# Nanobody design against an Acidiplasma DUF835 domain-containing protein

Target: MGFLRIIKTDRSSINSLLSRYKIGKILISDGIILDKTVLNYNVKIQRVLTPYQLENILINSHEGSFLIVISTITLESWDTMELSVVSDLIRRMVAYGNDIVINLAGPETLNCEMIQ

Starting nanobody, numbered sequentially along the chain: DVQLVESGGGLVQPGGSLRLSCAASGRTSRIKAMGWFRQAPGKAREFVVAIAPDGFKADAVSLEGRFTISRDNAKNTVYLQINSLRPEDTAVYYCASRTSGPILTLIGEDKYDYWGQGTLVTVSS

Modelled complex:
């Protein structure tokens, strides 16, 4: 059994998460910009634009540990049915021993992202 | 409609433990997730932990396993075990329930339909 952990913070916490968890792959939603310091970690990085794409990436990924960074705007734009499919996949992955950390970029971070 | 009643809050010393309870009544068969949120003085309410009917759990990163949620389906009651209490855990703890939603939205307080009155936990020496 793996775990699912969730945090609602700005993107400045990503290095803290990488130093704290042994993450194999980072998945970032549209509008998320990672600091260059993430390249100091042995991680794969992949952009996700849709829940369908997120599902496909997770199905084909074998890293065993994932950091998913999603802005609240992106999450709210995604269809509820597609979100349910990805959510069910994440539940099964955790049950199978995958560790998953989800970082939701909150409304405070939203104002920064909209400026960009 | 669902009514939620928290209990078990109080004053504890740093390093101590506390167990909060949330008893659900009313149309409890429609509950698809129950969770705990907390609000420290002067802060926004934040997600702590949630549990689905099948026992699947998600917790906040900042808690690092110090907070354990469990449920007793026969009593329609959810428990929050808080260990290794720190002064920063001082807050009003709220129980909440929702009737649907994917796990990606468990952290969103606006997705929870029913809320308890809250129970105060104070951690001080």
């Amino acid at each position: 059994m793996g775990f699912l952990r969730i945090i609602k913070t700005d993107r400045s916490s990503i290095n803290s998460l990488l130093s704290r968890y042994k993450i194999g792959k980072i998945l970032i939603s549209d509008g998320i910009i990672l600091d260059k310091t993430v390249l100091n970690y042995n991680v794969k990085i992949q952009r996700v634009l849709t829940p369908y794409q997120l599902e496909n990436i997770l199905i084909n990924s074998h890293e065993g540990s994932f950091l998913i960074v999603i802005s609240t705007i992106t999450l709210e734009s995604w269809d509820t049915m597609e979100l349910s499919v990805v959510s069910d996949l994440i539940r099964r992955m955790v049950a199978y021993g995958n560790d998953i950390v989800i970082n939701l970029a909150g409304p405070e971070t939203l104002n920064c992202e909209m400026i960009q | 409609d669902v009514q939620l009643v928290e209990s078990g809050g109080g004053l504890v010393q740093p390093g101590g433990s506390l167990r909060l309870s949330c008893a659900a009544s009313g149309r409890t068969s429609r509950i698809k997730a129950m969770g705990w949120f907390r609000q420290a003085p002067g802060k926004a309410r934040e997600f702590v932990v949630a549990i689905a009917p099948d026992g699947f759990k998600a917790d906040a990163v900042s808690l690092e396993g110090r907070f354990t949620i469990s449920r007793d389906n026969a009593k329609n009651t959810v428990y929050l075990q808080i260990n290794s209490l720190r002064p920063e855990d001082t807050a009003v703890y709220y129980c909440a329930s929702r009737t649907s939603g994917p796990i990606l939205t468990l952290i969103g307080e606006d997705k929870y339909d029913y809320w308890g009155q809250g129970t105060l936990v104070t951690v001080s020496s």

None of these binders has been made or tested; all structures and binding effects are predictions.

## T105Y

Binder T105, in CDR3, only grazes target L75. The predicted outcome for T105Y, compared with the starting design, is a wash. The tyrosine hydrogen-bonds to target T80 and rests against L83, but binder I103 loses its backbone hydrogen bond to target S87. These changes may cancel, and T105 stays.

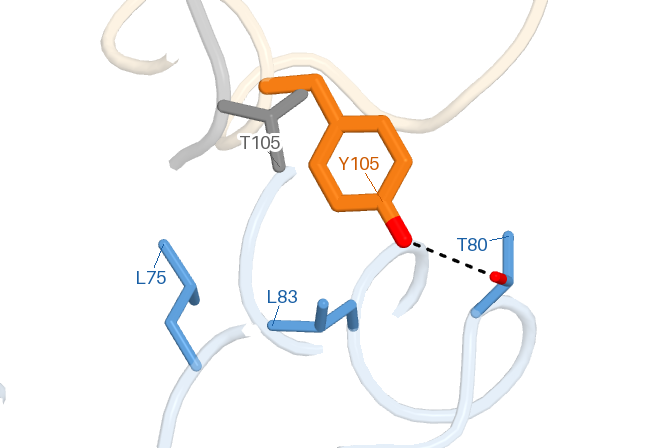
T105Y near target L75, T80 and L83, with the old side chain gray, the new one orange and target residues blue. Throughout, dashed lines are the polar contacts of just the one model drawn; the text follows the consensus of the predictions, so the two can differ.

## I103P + I107Q

In CDR3, I103 lies against target helix residues S87, I90 and R91, while I107 covers target strand residues I6, K8 and L104. Carrying both mutations, the binder is predicted to bind far worse than the running best. No reliable complex emerges. Proline constrains the backbone and glutamine puts a polar group on a largely hydrophobic patch, so either could be responsible.

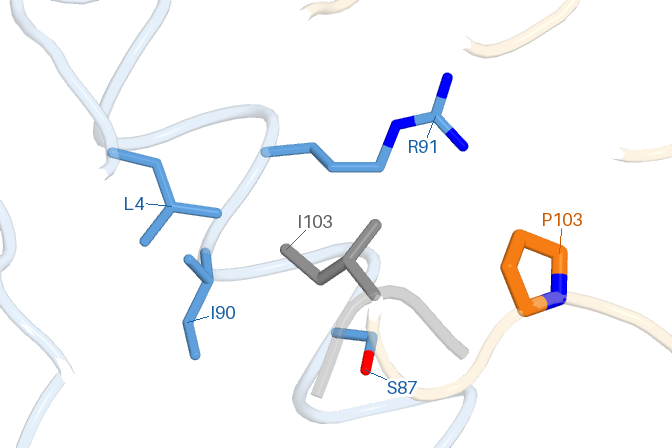
I103P laid onto the earlier pose, near target L4, S87, I90 and R91.

## I103E

This variant changes only I103, the binder's contact with target S87, I90 and R91. With I103E engineered in, the target is expected to find the binder a far looser partner. The model cannot place it with confidence. Although target R91 could pair with an acid, the site probably needs nonpolar bulk against I90.

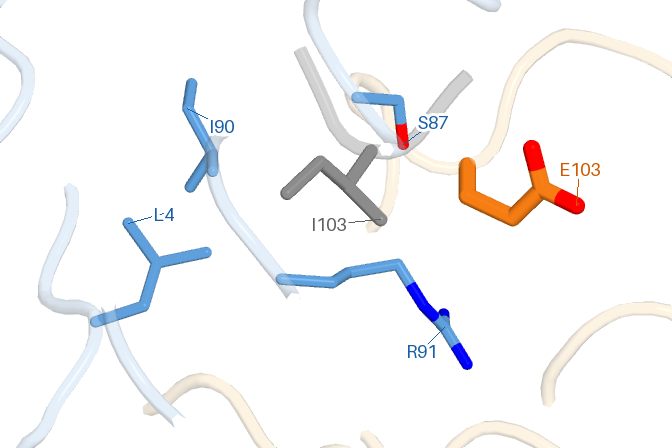
I103E near target L4, S87, I90 and R91.

## I103V + I107A

Binder I103 meets the target helix at I90, and I107 meets the strands at target I6 and L104. Shortening both gives a much worse binder in the prediction, with no dependable pose. Both replacements are nonpolar, which suggests that size matters at one or both sites.

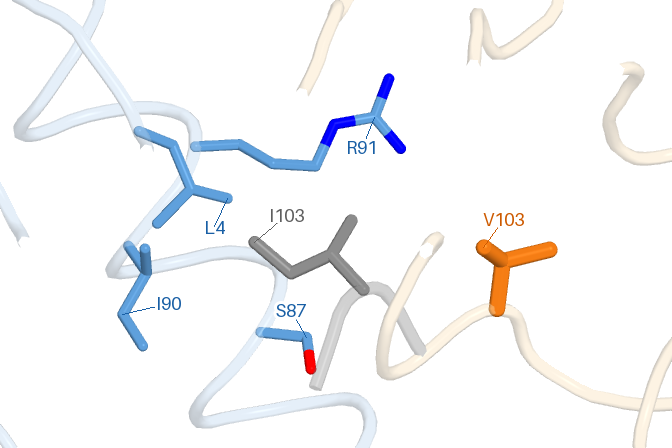
I103V laid onto the earlier pose, near target L4, S87, I90 and R91.

## F56P + A58S

In CDR2, F56 sits against target L4, R91 and V94, and A58 also touches L4. If F56P + A58S is introduced, binding is predicted to weaken. The pose shifts: P56 meets target M1, S58 holds no lasting contact, and binder I107 trades target I6 for T72. Proline may reshape the loop, or serine may suit L4 poorly. Neither is kept.

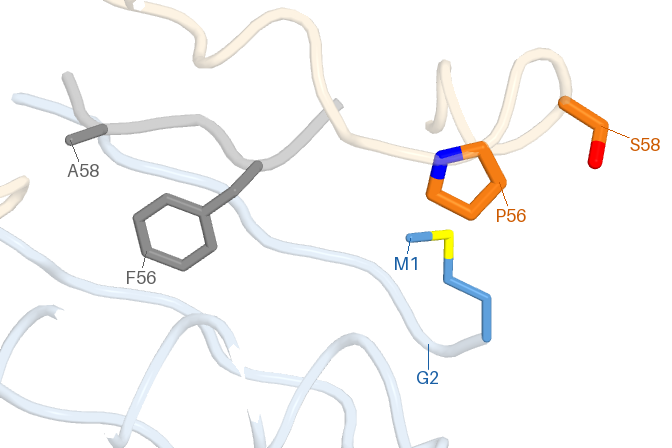
F56P + A58S near target M1 and G2, with the old binder laid onto the new pose.

## D54S + D59R

These CDR2 aspartates form salt bridges, D54 with target R91 and D59 with target R5. The D59 backbone also hydrogen-bonds to the target backbone at L4 and I6. D54S + D59R greatly weakens computed binding, leaving no trustworthy pose. Removing both acids and placing an arginine beside target R5 probably turns attraction into repulsion, though each mutation's share is unknown.

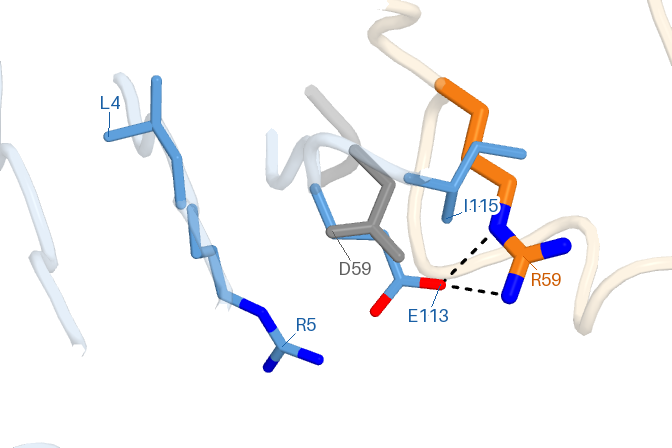
D59R near target L4, R5, E113 and I115.

## F56L

The ring of binder F56 touches target L4, R91 and V94. Against the running best, the predicted outcome for F56L is about even. Leucine keeps L4 and R91 but not V94, and binder I107 loses target I6. The aromatic ring appears dispensable, but with nothing gained, F56 stays.

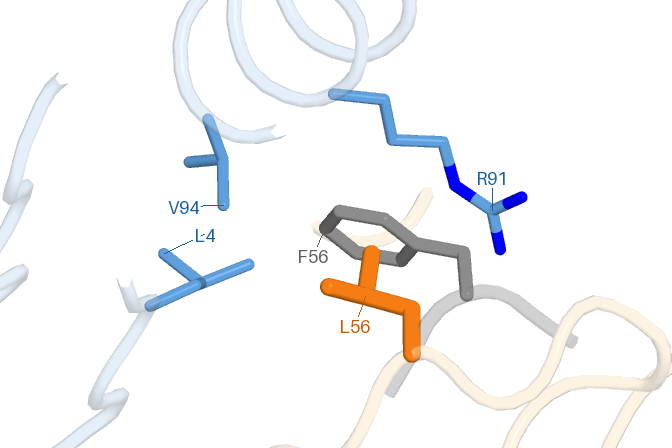
F56L near target L4, R91 and V94.

## P102I + I107L

In CDR3, P102 rests against target helix residues L83 and S84, and I107 against target I6, K8 and L104. Carrying P102I + I107L, the binder is predicted to bind far better, and it becomes the running best.

I102 keeps the proline's partners, while L107 adds target I7. Binder I103 now reaches target L4, binder L106 reaches I6, and binder L104 trades I90 for L75. Replacing proline may let the loop settle across more hydrophobic surface, but this variant cannot separate the two mutations.

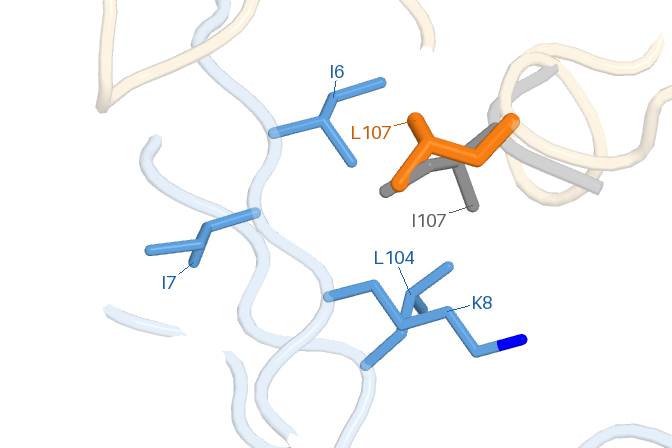
I107L near target I6, I7, K8 and L104.

## F56Y + I102W

Binder F56 contacts target L4, R91 and V94, and binder I102 contacts L83 and S84. With F56Y + I102W, the target is expected to find the binder a much looser partner. No credible complex is found. Tryptophan may crowd the helix, or the tyrosine hydroxyl may fit poorly among nonpolar neighbors.

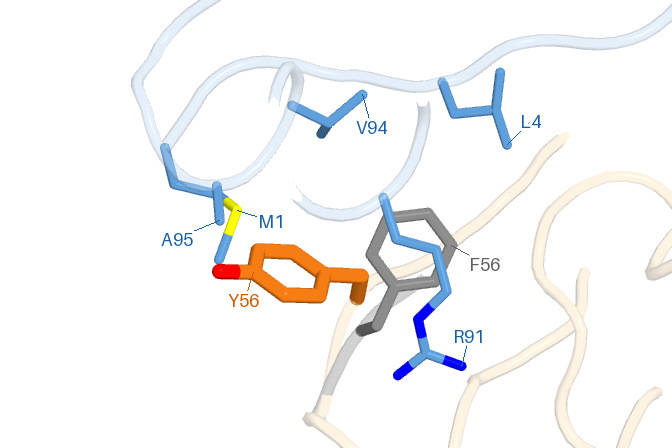
F56Y laid onto the earlier pose, near target M1, L4, R91, V94 and A95.

## K57E

Binder K57, in CDR2, makes only glancing contact with target L4. Reversing its charge gives a worse predicted binder. E57 forms a backbone hydrogen bond with target I6, but binder V61 loses its hydrogen bond to target R20, I103 loses target L4, and L106 loses I6. The cost seems indirect, and the contacts do not show why glutamate causes it.

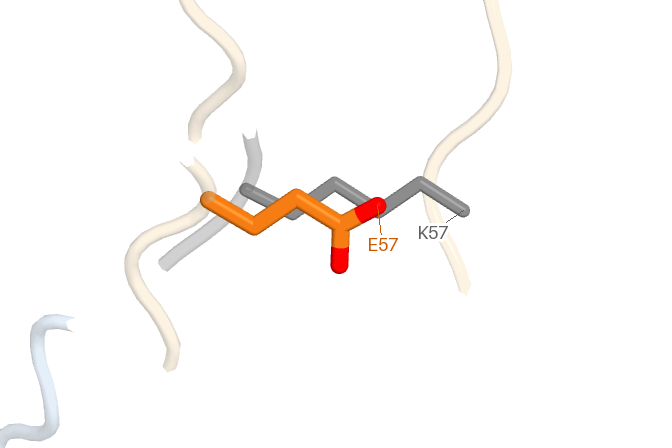
K57E, with the old binder laid onto the new pose and no target residue close enough to draw.

## A52L

Binder A52, in CDR2, scarcely reaches target R91. If A52L is introduced, binding is predicted to improve, making this the running best. Leucine lies against R91, while binder A58 gains target I6 and binder L104 gains S87. The longer side chain probably fills space along the nonpolar stem of the arginine.

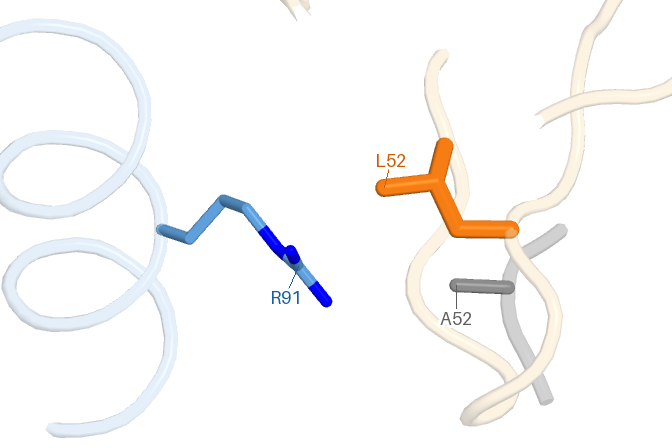
A52L beside target R91.

## L107I + G108L

In CDR3, L107 covers target I6, I7, K8 and L104, while G108 has no stable contact. L107I + G108L strengthens modelled binding, and both mutations carry forward. The restored isoleucine keeps the same partners, L108 adds contact with target K8 and L104, and binder I102 reaches T80. Extra nonpolar coverage from L108 is a plausible reason, although it is not tested alone.

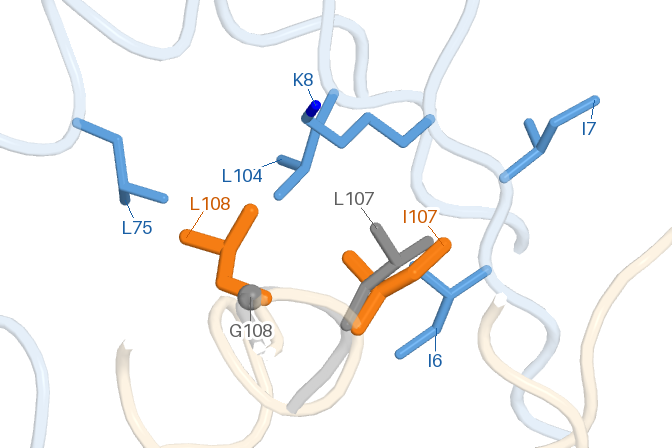
L107I + G108L near target I6, I7, K8, L75 and L104.

## A58I + I107V

Binder A58 touches target L4 and I6, and I107 spans target I6, I7, K8 and L104. Relative to the running best, the predicted outcome for A58I + I107V is a loss. I58 gains no new partner, and V107 no longer reaches I7. Valine may be too short, or isoleucine too bulky beside the target strand.

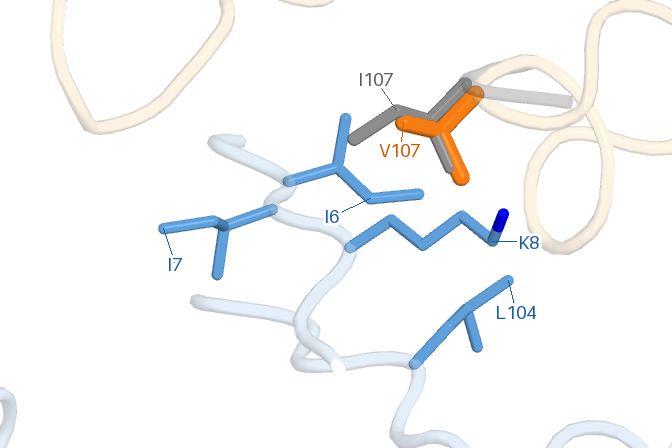
I107V near target I6, I7, K8 and L104.

## I102K

Binder I102 lies along target T80, L83 and S84. Carrying I102K, the binder is predicted to bind worse than the running best. Lysine keeps T80 and L83 but loses S84, and new contacts from binder L104 to target W78, V86 and I102 do not compensate. This uncharged stretch of helix probably prefers a compact nonpolar side chain.

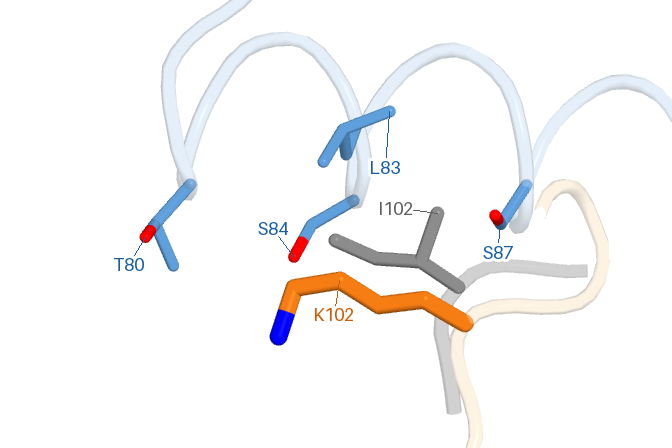
I102K near target T80, L83, S84 and S87.

## L52Y + F56S

Binder L52 rests on target R91, and F56 on L4, R91 and V94. With L52Y + F56S, the target is expected to find the binder an essentially unchanged partner. Both new residues touch R91, but position 56 gives up L4 and V94, and binder E64 loses its salt bridge to target R5 and hydrogen bond to Y21. Tyrosine's bulk and added CDR3 contacts may offset these losses. The running best stands.

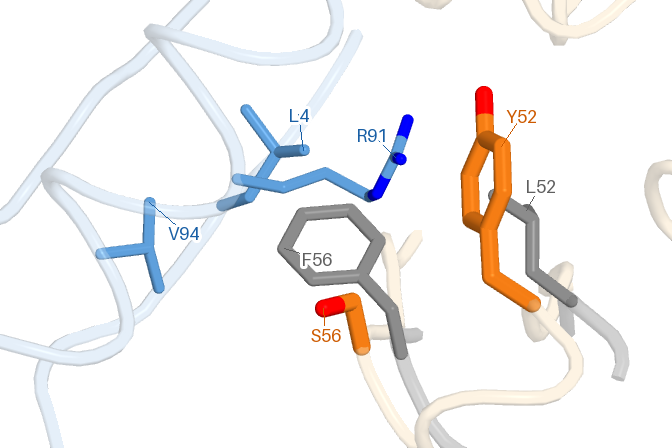
L52Y + F56S near target L4, R91 and V94.

## What the predictions favor

The best design carries A52L + P102I + G108L, with position 107 back at isoleucine. It has a confidently modelled interface and is predicted to bind far better than the start.

Final nanobody: DVQLVESGGGLVQPGGSLRLSCAASGRTSRIKAMGWFRQAPGKAREFVVAILPDGFKADAVSLEGRFTISRDNAKNTVYLQINSLRPEDTAVYYCASRTSGIILTLILEDKYDYWGQGTLVTVSS

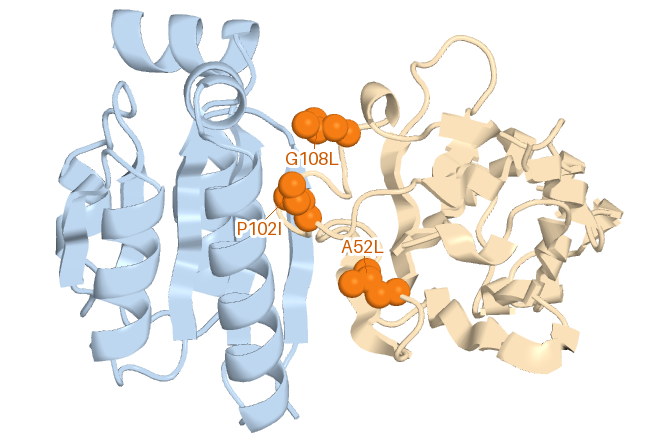
The final complex, with the target pale blue, the binder pale orange and side chains that differ from the start as orange spheres.

The predictions favor medium-sized aliphatic side chains across CDR3. Isoleucines at binder 102 and 103 face the target helix from T80 to R91. Isoleucine or leucine at 107, with leucine at 108, covers the strands around target I6, K8 and L104.

In CDR2, they favor leucine at 52 against target R91, beside the D54 salt bridge. Binder D59 and framework V61 pair with the target backbone at L4 and I6, and framework E64 supplies the final design's salt bridge to R5. Position 56 accepts leucine as well as phenylalanine.

Avoid the single changes predicted to weaken binding: I103E, I102K and K57E. The paired variants also caution against removing both CDR2 aspartates, shortening 103 and 107 or making 107 polar, placing proline at 56 or 103, and adding bulk through A58I, F56Y or I102W, though none of these mutations is isolated as the cause.